The target was a Knr4/Smi1-like domain-containing protein from Paenibacillus.

Target sequence: MSNMQIENIQKYYGIVFPHEYLEFQREAGGKAFDVIEYGDVIDWEIRFSILDDQFIENNINMVDDVNPDPRRIIPFAWSVSSGNNYFLDYRKNSESPAVLVMDHEEAMVREDAESESETPEQAQQLLEENVREIAANFNAFIACLKARSSNPVE

Starting antibody Fv, numbered sequentially along each chain: VH: QVQLVQSGAEVKKPGSSVKVSCKASGGSFKFMIIHWVRQAPGQGLEWMGEIVILLDEADYNQRFKGRVTITADESTSTAYMELSSLRSEDTAVYYCARFYGLYDDDYRHIWGQGTLVTVSS VL: DIVMTQTPLSLSVTPGQPASISCRSSQSLLYDIYNTLLHWYLQKPGQSPQLLIYEASNRASGVPDRFSGSGSGTDFTLKISRVEAEDVGVYYCMQHLDHPLTFGQGTKLEIK

In silico complex, binder last:
């Protein structure tokens, strides 16, 4: 990824990626991590999304139909093992986005949420159930990461 | 421009330890991942391990487990690799390096100048 | 461990002639549908390795366009369209997908 590619992504979404995310991602982009919550490993083998010319199209094709707000909830990582997706949520604080996690296999698609609802607000609430906050911002999320070896637990 | 500058050559006896330093200049050290690679004379490259400085976590090639310790000191922007229980087979040039797995930025794919460690009686 | 196998291990080339080096991995190096974590390095005599090609096919900054990389999955090729005297050294492929990181055995390129 290049500075131009990152600038194009930021312009498309109208966001600024956290400084710590960009700096760490440039060094750690091919590396896998485990996610730790309250002392327990809750997710395995997450990898950071590549910030290149395919990033926006990948989001449209892979996650936007389960994403409560695809323009302000921006994917940044995914688990190779679980299929879970991790997002920066810019909706409440555009300078310090929260980190959300989604169990993609259990997530309701937008079309189903709309067909099961009588109002747009009900459909949106169903989509909001697809995600939960795991950290208040990216720096807090770093504290949930543990670098993993190439040998997963057997 | 980011550079990795290593400590000088060392001559060691079998059974002893060596600690090689790697000082990073330029860039933001705490976000770096510093790798260690060795090359015995006339031989290929062998990855020894890495340290993820932001997390203060190292991972090692299992070939060296128990003998290699990789650490970092943010206050001096310096990474260290210590190899214990030295044998004559450990005679090699030891490199520190930064790799980048998903794209190239020339200063992020850099190697130190190498440190020759000679193990002989 | 992902095993990286280079062929040939030694190559002697007349200046101006092409050269081709093969690298095969014991398992796929695809990170995702677009990205492959395979890099090529050149170690010139008496020097540290330096990056030539990243992610299978992208030339590093300052690398002449006579160098090209190709392949995906498990089979990769480095080509030099016209070998020059400055191209002498040992060429290594490296996989960056899984620990331990592993290199090919190296291909020594010499001028006839």
């Amino acid at each position: 990824m290049s500075n131009m590619q990152i600038e194009n992504i930021q312009k498309y979404y109208g966001i600024v990626f956290p400084h710590e995310y960009l700096e760490f991602q440039r060094e750690a982009g091919g590396k896998a991590f485990d996610v730790i919550e309250y002392g327990d490993v809750i997710d395995w083998e997450i990898r950071f999304s590549i910030l290149d010319d395919q990033f926006i199209e990948n989001n449209i094709n892979m996650v936007d139909d389960v994403n409560p707000d695809p323009r302000r909830i921006i994917p940044f990582a995914w688990s190779v093992s679980s299929g879970n997706n991790y997002f920066l949520d810019y909706r409440k604080n555009s300078e310090s986005p929260a980190v959300l996690v989604m169990d993609h296999e259990e997530a309701m698609v937008r079309e189903d949420a709309e067909s099961e609802s009588e109002t747009p607000e009900q459909a949106q609430q169903l989509l909001e159930e697809n995600v939960r906050e795991i950290a208040a911002n990216f720096n807090a999320f770093i504290a949930c990461l543990k670098a993993r070896s190439s040998n997963p637990v057997e | 421009q980011v550079q990795l500058v290593q400590s000088g050559a060392e001559v060691k006896k079998p059974g002893s330890s060596v600690k090689v330093s790697c000082k990073a200049s330029g860039g933001s050290f705490k976000f770096m991942i510093i790798h260690w690679v060795r090359q015995a004379p006339g031989q290929g490259l062998e990855w020894m391990g890495e340290i993820v400085i932001l997390l203060d976590e190292a991972d090692y090639n299992q070939r060296f487990k128990g003998r290699v310790t990789i650490t970092a000191d943010e206050s001096t922007s310096t990474a260290y690799m210590e190899l214990s229980s030295l044998r004559s087979e450990d005679t090699a040039v030891y490199y520190c390096a930064r790799f980048y797995g998903l794209y190239d930025d020339d200063y992020r794919h850099i190697w130190g100048q190498g440190t020759l460690v000679t193990v002989s009686s | 461990d992902i095993v990286m196998t280079q062929t040939p291990l030694s190559l002697s080339v007349t200046p101006g002639q092409p050269a081709s080096i093969s690298c095969r991995s014991s398992q796929s190096l695809l990170y995702d549908i677009y990205n492959t974590l395979l890099h090529w390095y050149l170690q010139k005599p008496g020097q540290s390795p330096q990056l030539l090609i990243y992610e299978a096919s992208n030339r590093a900054s300052g690398v002449p366009d006579r160098f090209s990389g190709s392949g995906s999955g498990t089979d990769f090729t480095l080509k030099i369209s016209r070998v020059e005297a400055e191209d002498v050294g040992v060429y290594y492929c490296m996989q960056h997908l899984d620990h331990p990181l592993t290199f090919g055995q190296g291909t020594k390129l010499e001028i006839k």

All structures and effects on binding were computed predictions, not measurements.

In the heavy p.Ile33Lys candidate, the predicted interaction with the target was greatly weakened. Heavy Ile33, in CDR-H1, had rested against target Glu27 and Ala28, with a backbone hydrogen bond to Glu27. The candidate could not be placed reliably, suggesting that a long, charged side chain fitted poorly despite the nearby acid.

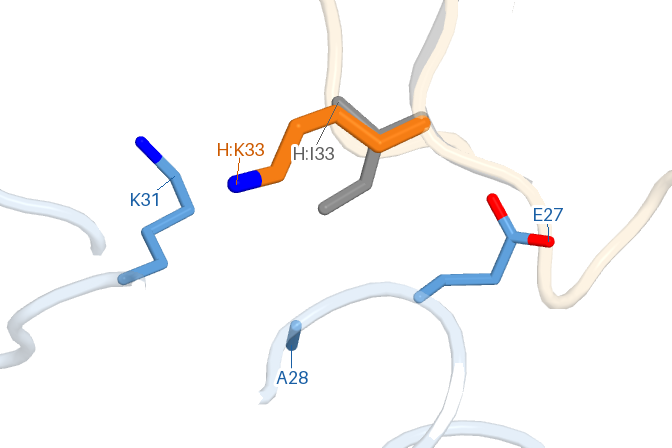
Heavy p.Ile33Lys overlaid on the earlier pose beside target Glu27, Ala28 and Lys31, with the old side chain gray, the new one orange and target residues blue. Dashes in these pictures mark polar contacts in a single prediction; the text follows the consensus of the predictions, so the two can differ.

The heavy p.Arg98Tyr change was predicted to hurt binding severely. Heavy Arg98, in CDR-H3, had formed a salt bridge with target Glu27. No dependable binding arrangement emerged, plausibly because neutral tyrosine could not replace that charge pairing.

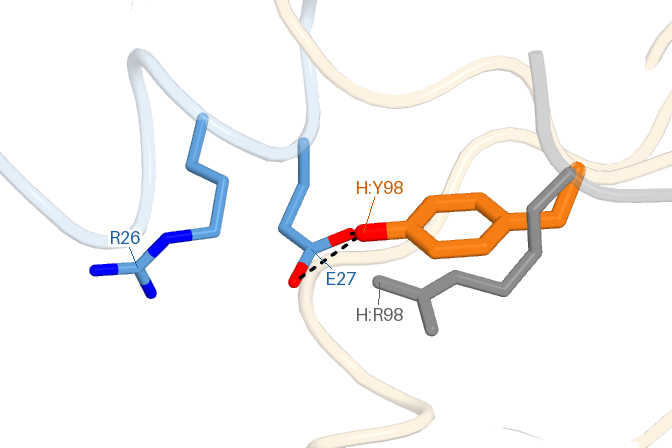
Heavy p.Arg98Tyr beside target Arg26 and Glu27.

Heavy p.Ile33Leu/p.Val52Ala left the modelled hold on the target far looser than that of the incumbent, still the starting design. Heavy Ile33 had contacted target Glu27 and Ala28, and heavy Val52, in CDR-H2, target Phe24 and Lys31. Both mutations removed β-branched side chains and may have disturbed packing, but the candidate's placement was too uncertain to tell.

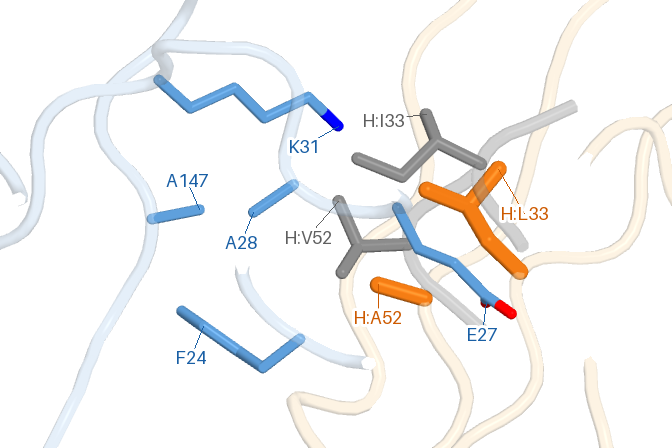
Heavy p.Ile33Leu/p.Val52Ala among target Phe24, Glu27, Ala28 and Lys31.

As for heavy p.Val52Leu/light p.Tyr31Leu, predicted binding ended up far worse. Light Tyr31, in CDR-L1, had hydrogen-bonded to the target backbone at Gly29 and Phe48 while lying against Gly30, Arg47 and Ile50. No convincing pose remained. Leucine lacked that ring and hydroxyl, and at heavy position 52 it added bulk, so either mutation could have been responsible.

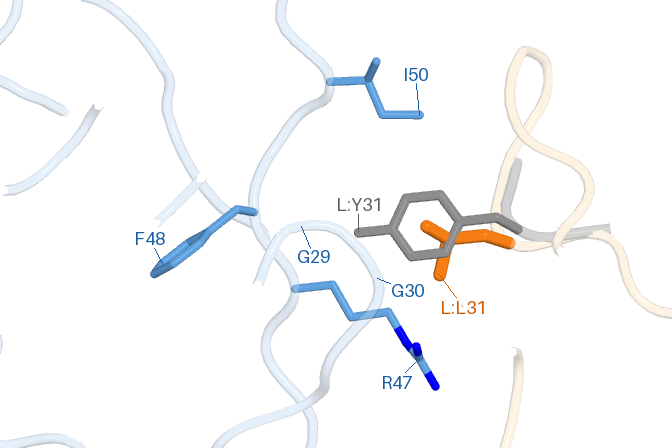
Light p.Tyr31Leu overlaid on the earlier pose near target Gly29, Arg47, Phe48 and Ile50.

For heavy p.Tyr100Ser/light p.His99Leu, the computed verdict was a gain. In CDR-H3, heavy Tyr100 had leaned on target Arg26 and Glu27, whereas serine only grazed Arg26. In CDR-L3, light Leu99 kept histidine's contact with target Ser150. Contacts were also lost elsewhere, including the hydrogen bond from heavy Ile33, so they did not explain the improvement. This candidate became the incumbent.

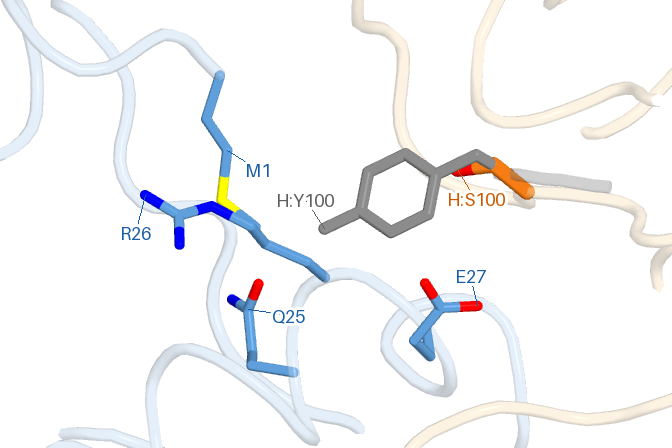
Heavy p.Tyr100Ser beside target Gln25, Arg26 and Glu27.

Relative to the incumbent, heavy p.Gly101Ser made the predicted interaction stronger. The CDR-H3 glycine had scarcely reached target Gly30. Serine hydrogen-bonded to the backbone of target Arg26 through both its main chain and its hydroxyl, and heavy Tyr103 gained hydrogen bonds to target Gln25 and Leu51. A small polar side chain thus appeared to secure the loop against exposed target backbone. The mutation was retained.

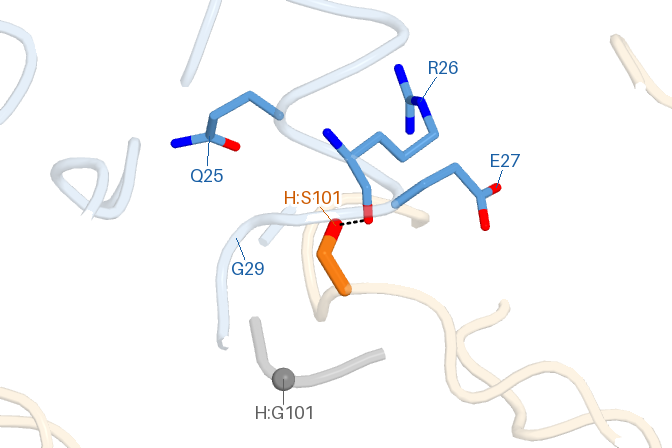
Heavy p.Gly101Ser near target Gln25 and Arg26, with the old binder overlaid on the new pose.

In the heavy p.Tyr103Phe/light p.Tyr31Asp candidate, the modelled interaction was greatly weakened. Phenylalanine lacked the hydroxyl that had bonded to target Gln25 and Leu51, while aspartate was probably too short to reproduce the backbone bonds and packing of light Tyr31. No reliable complex was obtained, and the effects could not be separated.

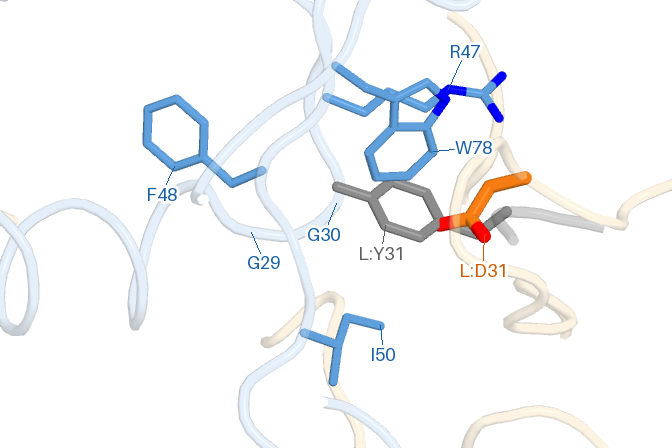
Light p.Tyr31Asp overlaid on the earlier pose near target Gly29, Arg47, Phe48 and Trp78.

The light p.Asn35His/p.His96Gln change was predicted to help binding. Light His35, in CDR-L1, preserved asparagine's contact with target Ile50 and added a hydrogen bond to target Asp52. Light position 96, in CDR-L3, only brushed target Gly30 before and after. Elsewhere, heavy Ser28 gained a hydrogen bond to target Glu23, and heavy Leu55 reached target Lys146. Histidine's longer reach may have contributed, although it was not tested alone. Both mutations were carried forward.

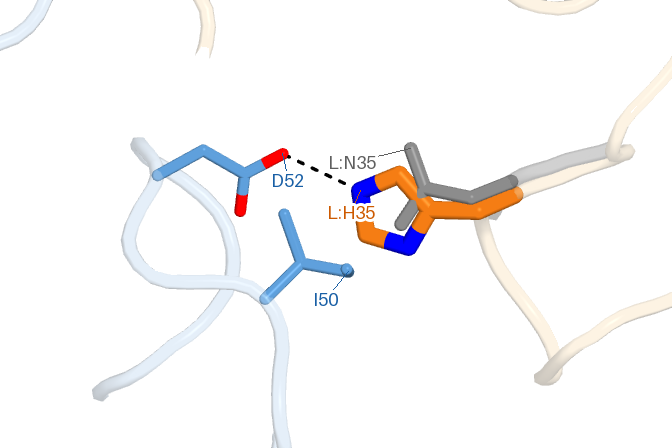
Light p.Asn35His beside target Ile50 and Asp52.

Heavy p.Ser100Thr/light p.Leu30Val left the predicted hold far looser than the incumbent's. Threonine skimmed target Glu27 as well as Arg26, and light position 30, in CDR-L1, stayed in marginal contact with target Arg47. Heavy Arg98 now lay near the like-charged target Arg26, and the newly gained contacts of heavy Ser28 and Leu55 disappeared. The cost may therefore have been indirect.

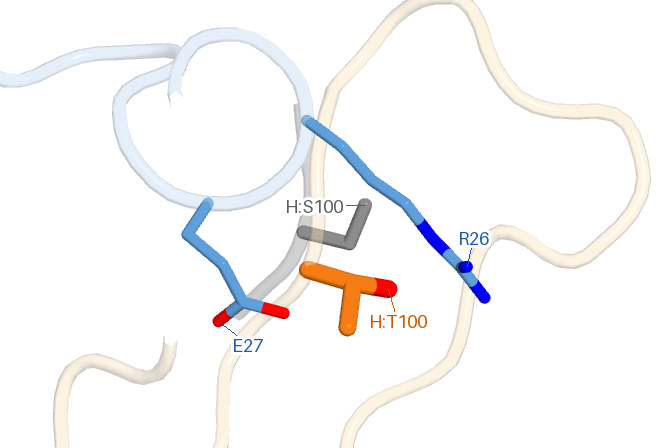
Heavy p.Ser100Thr beside target Arg26 and Glu27.

With heavy p.Leu55Ile, the antibody was expected to bind far worse. The CDR-H2 leucine had spanned target Phe33, Leu145 and Lys146, but isoleucine met only Phe33. Heavy Asp59 also exchanged its hydrogen bonds to target Ser150 for a salt bridge with target Lys31. Because the isomers are similarly hydrophobic, side-chain shape probably mattered.

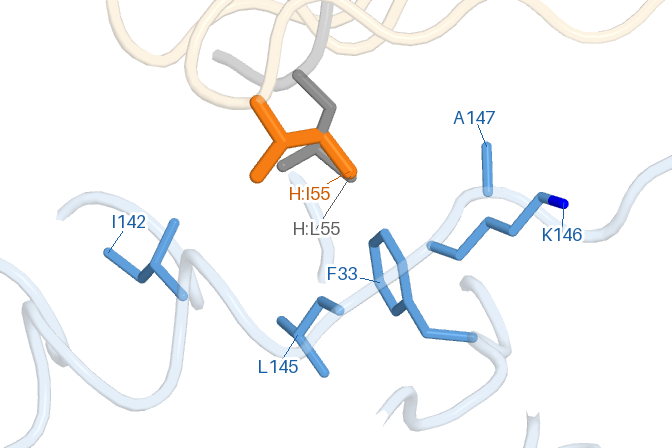
Heavy p.Leu55Ile among target Phe33, Leu145 and Lys146.

For heavy p.Asp59Tyr/light p.Leu99Tyr, the computed verdict was a large loss. Heavy Asp59, in CDR-H2, had hydrogen-bonded to target Ser150, whereas its replacement bonded to the backbone of target Ala147. Light Tyr99 extended leucine's contact across target Arg148 to Ser150 and bonded to target Lys31. Heavy Val52 and Leu55 both lost packing, suggesting that the larger rings made their contacts at the expense of existing ones.

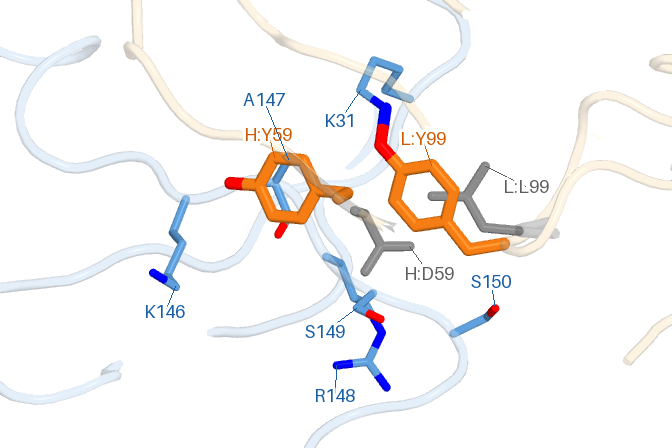
Heavy p.Asp59Tyr/light p.Leu99Tyr near target Lys31 and Ala147 to Ser150.

Against the incumbent, heavy p.Ser100Thr/light p.Tyr31Leu made the predicted interaction weaker. Leucine still met target Gly30, Arg47 and Ile50 but lost tyrosine's hydrogen bonds and its contacts with target Phe48 and Trp78. Threonine again made only glancing contact. Hydrophobic bulk seemed an incomplete substitute for tyrosine, although the threonine could also have contributed.

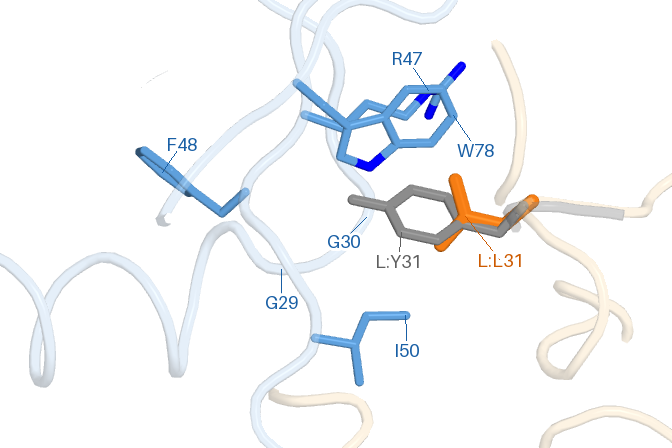
Light p.Tyr31Leu among target Gly30, Arg47, Phe48, Ile50 and Trp78.

In the heavy p.Met32Phe/p.Asp104Asn candidate, the modelled interaction was weakened. In CDR-H1, phenylalanine lay against target Glu27 as methionine had. In CDR-H3, heavy position 104 traded a backbone hydrogen bond to target Ser2 for contact with target Asn3, while heavy Tyr107 parted from target Arg26. The loop may have settled less favorably, but neither mutation was isolated.

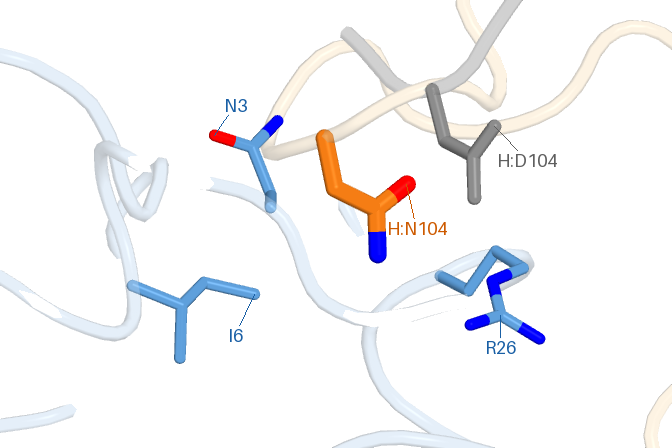
Heavy p.Asp104Asn near target Asn3, Ile6 and Arg26, with the old binder overlaid on the new pose.

The heavy p.Ser101Lys change was predicted to hurt binding. Lysine kept the main-chain bond with target Arg26 and touched target Gly29, but lost the hydroxyl's bond, which in the incumbent went to the backbone of target Gln25. That serine outperformed both glycine and lysine pointed to a role for this hydroxyl.

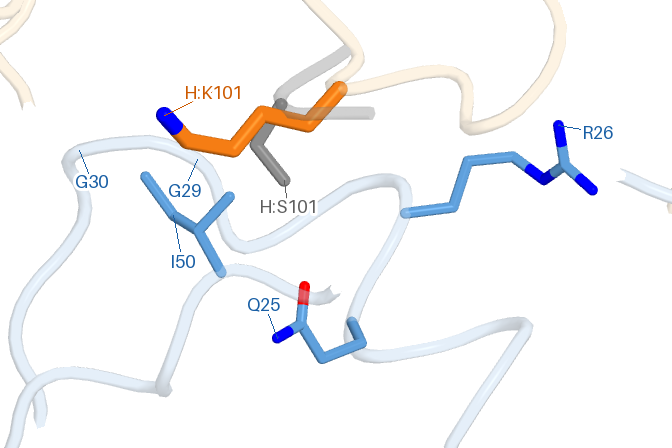
Heavy p.Ser101Lys beside target Gln25, Arg26 and Gly29.

Heavy p.Leu102Ser left the predicted hold about as it was. The CDR-H3 leucine had made no persistent target contact, and serine merely grazed target Ile50, consistent with a tolerant position. The bond from heavy Ser28 to target Glu23 vanished without evident cost, although heavy Ser100 and Tyr103 gained contacts. The incumbent was kept.

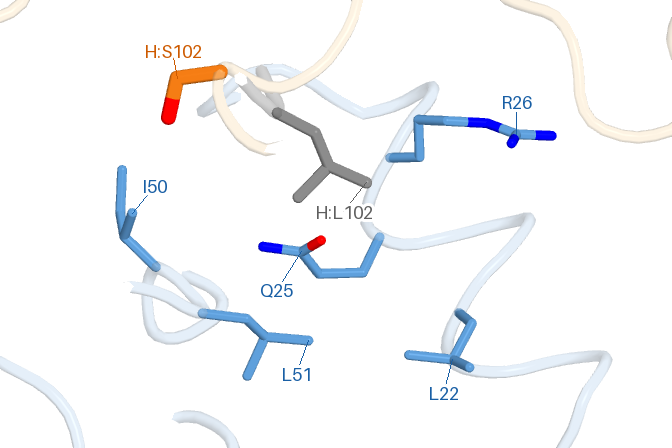
Heavy p.Leu102Ser near target Gln25, Ile50 and Leu51.

As for light p.Tyr31Asp/p.Tyr34Leu, modelled binding ended up far worse. Aspartate abandoned the light Tyr31 network for faint contacts with target Arg47 and Asn151 to Val153. Light Tyr34 had rested on target Gln54 and Asn58, whereas leucine found no stable partner. The antibody shifted, and a new salt bridge between light Asp32 and target Arg47 apparently could not compensate for the missing CDR-L1 rings.

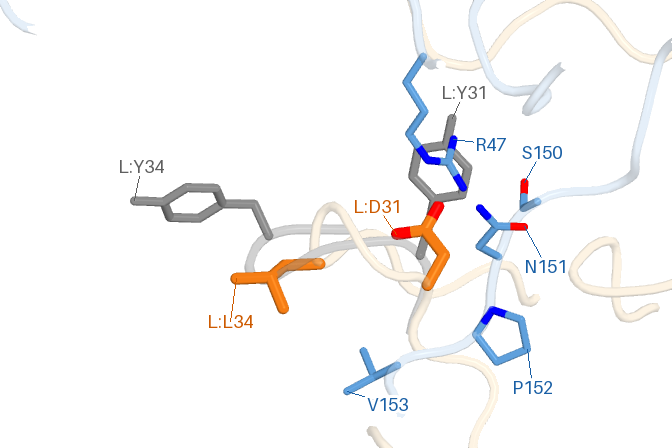
Light p.Tyr31Asp/p.Tyr34Leu near target Arg47 and Ser150 to Val153, with the old binder overlaid on the new pose.

The best design overall carried heavy p.Tyr100Ser/p.Gly101Ser and light p.Asn35His/p.His96Gln/p.His99Leu. It was predicted to bind far better than the start, with a confidently modelled interface.

Final sequence: VH: QVQLVQSGAEVKKPGSSVKVSCKASGGSFKFMIIHWVRQAPGQGLEWMGEIVILLDEADYNQRFKGRVTITADESTSTAYMELSSLRSEDTAVYYCARFSSLYDDDYRHIWGQGTLVTVSS VL: DIVMTQTPLSLSVTPGQPASISCRSSQSLLYDIYHTLLHWYLQKPGQSPQLLIYEASNRASGVPDRFSGSGSGTDFTLKISRVEAEDVGVYYCMQQLDLPLTFGQGTKLEIK

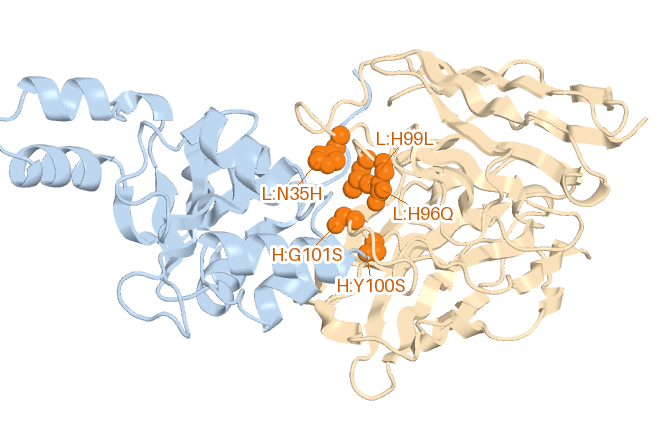
The final complex, with the target pale blue, the binder pale orange and side chains differing from the start as orange spheres.

Overall, the predictions favored a positive charge at heavy Arg98 opposite target Glu27, together with closely fitting aliphatic side chains: heavy Ile33 and Val52 by target Ala28 and Lys31, and heavy Leu55 across target Phe33, Leu145 and Lys146. Exposed target backbone appeared to suit hydroxyl groups, supplied by a small serine at heavy position 101 and an aromatic tyrosine at light position 31. The support for heavy Val52 and light Tyr31 came only from paired mutations, as did that for heavy Ser100 and for light His35 facing target Asp52. The predictions disfavored lysine at heavy positions 33 and 101, isoleucine at heavy position 55, tyrosines introduced together at heavy 59 and light 99, and every combination that replaced light Tyr31 or put threonine at heavy position 100.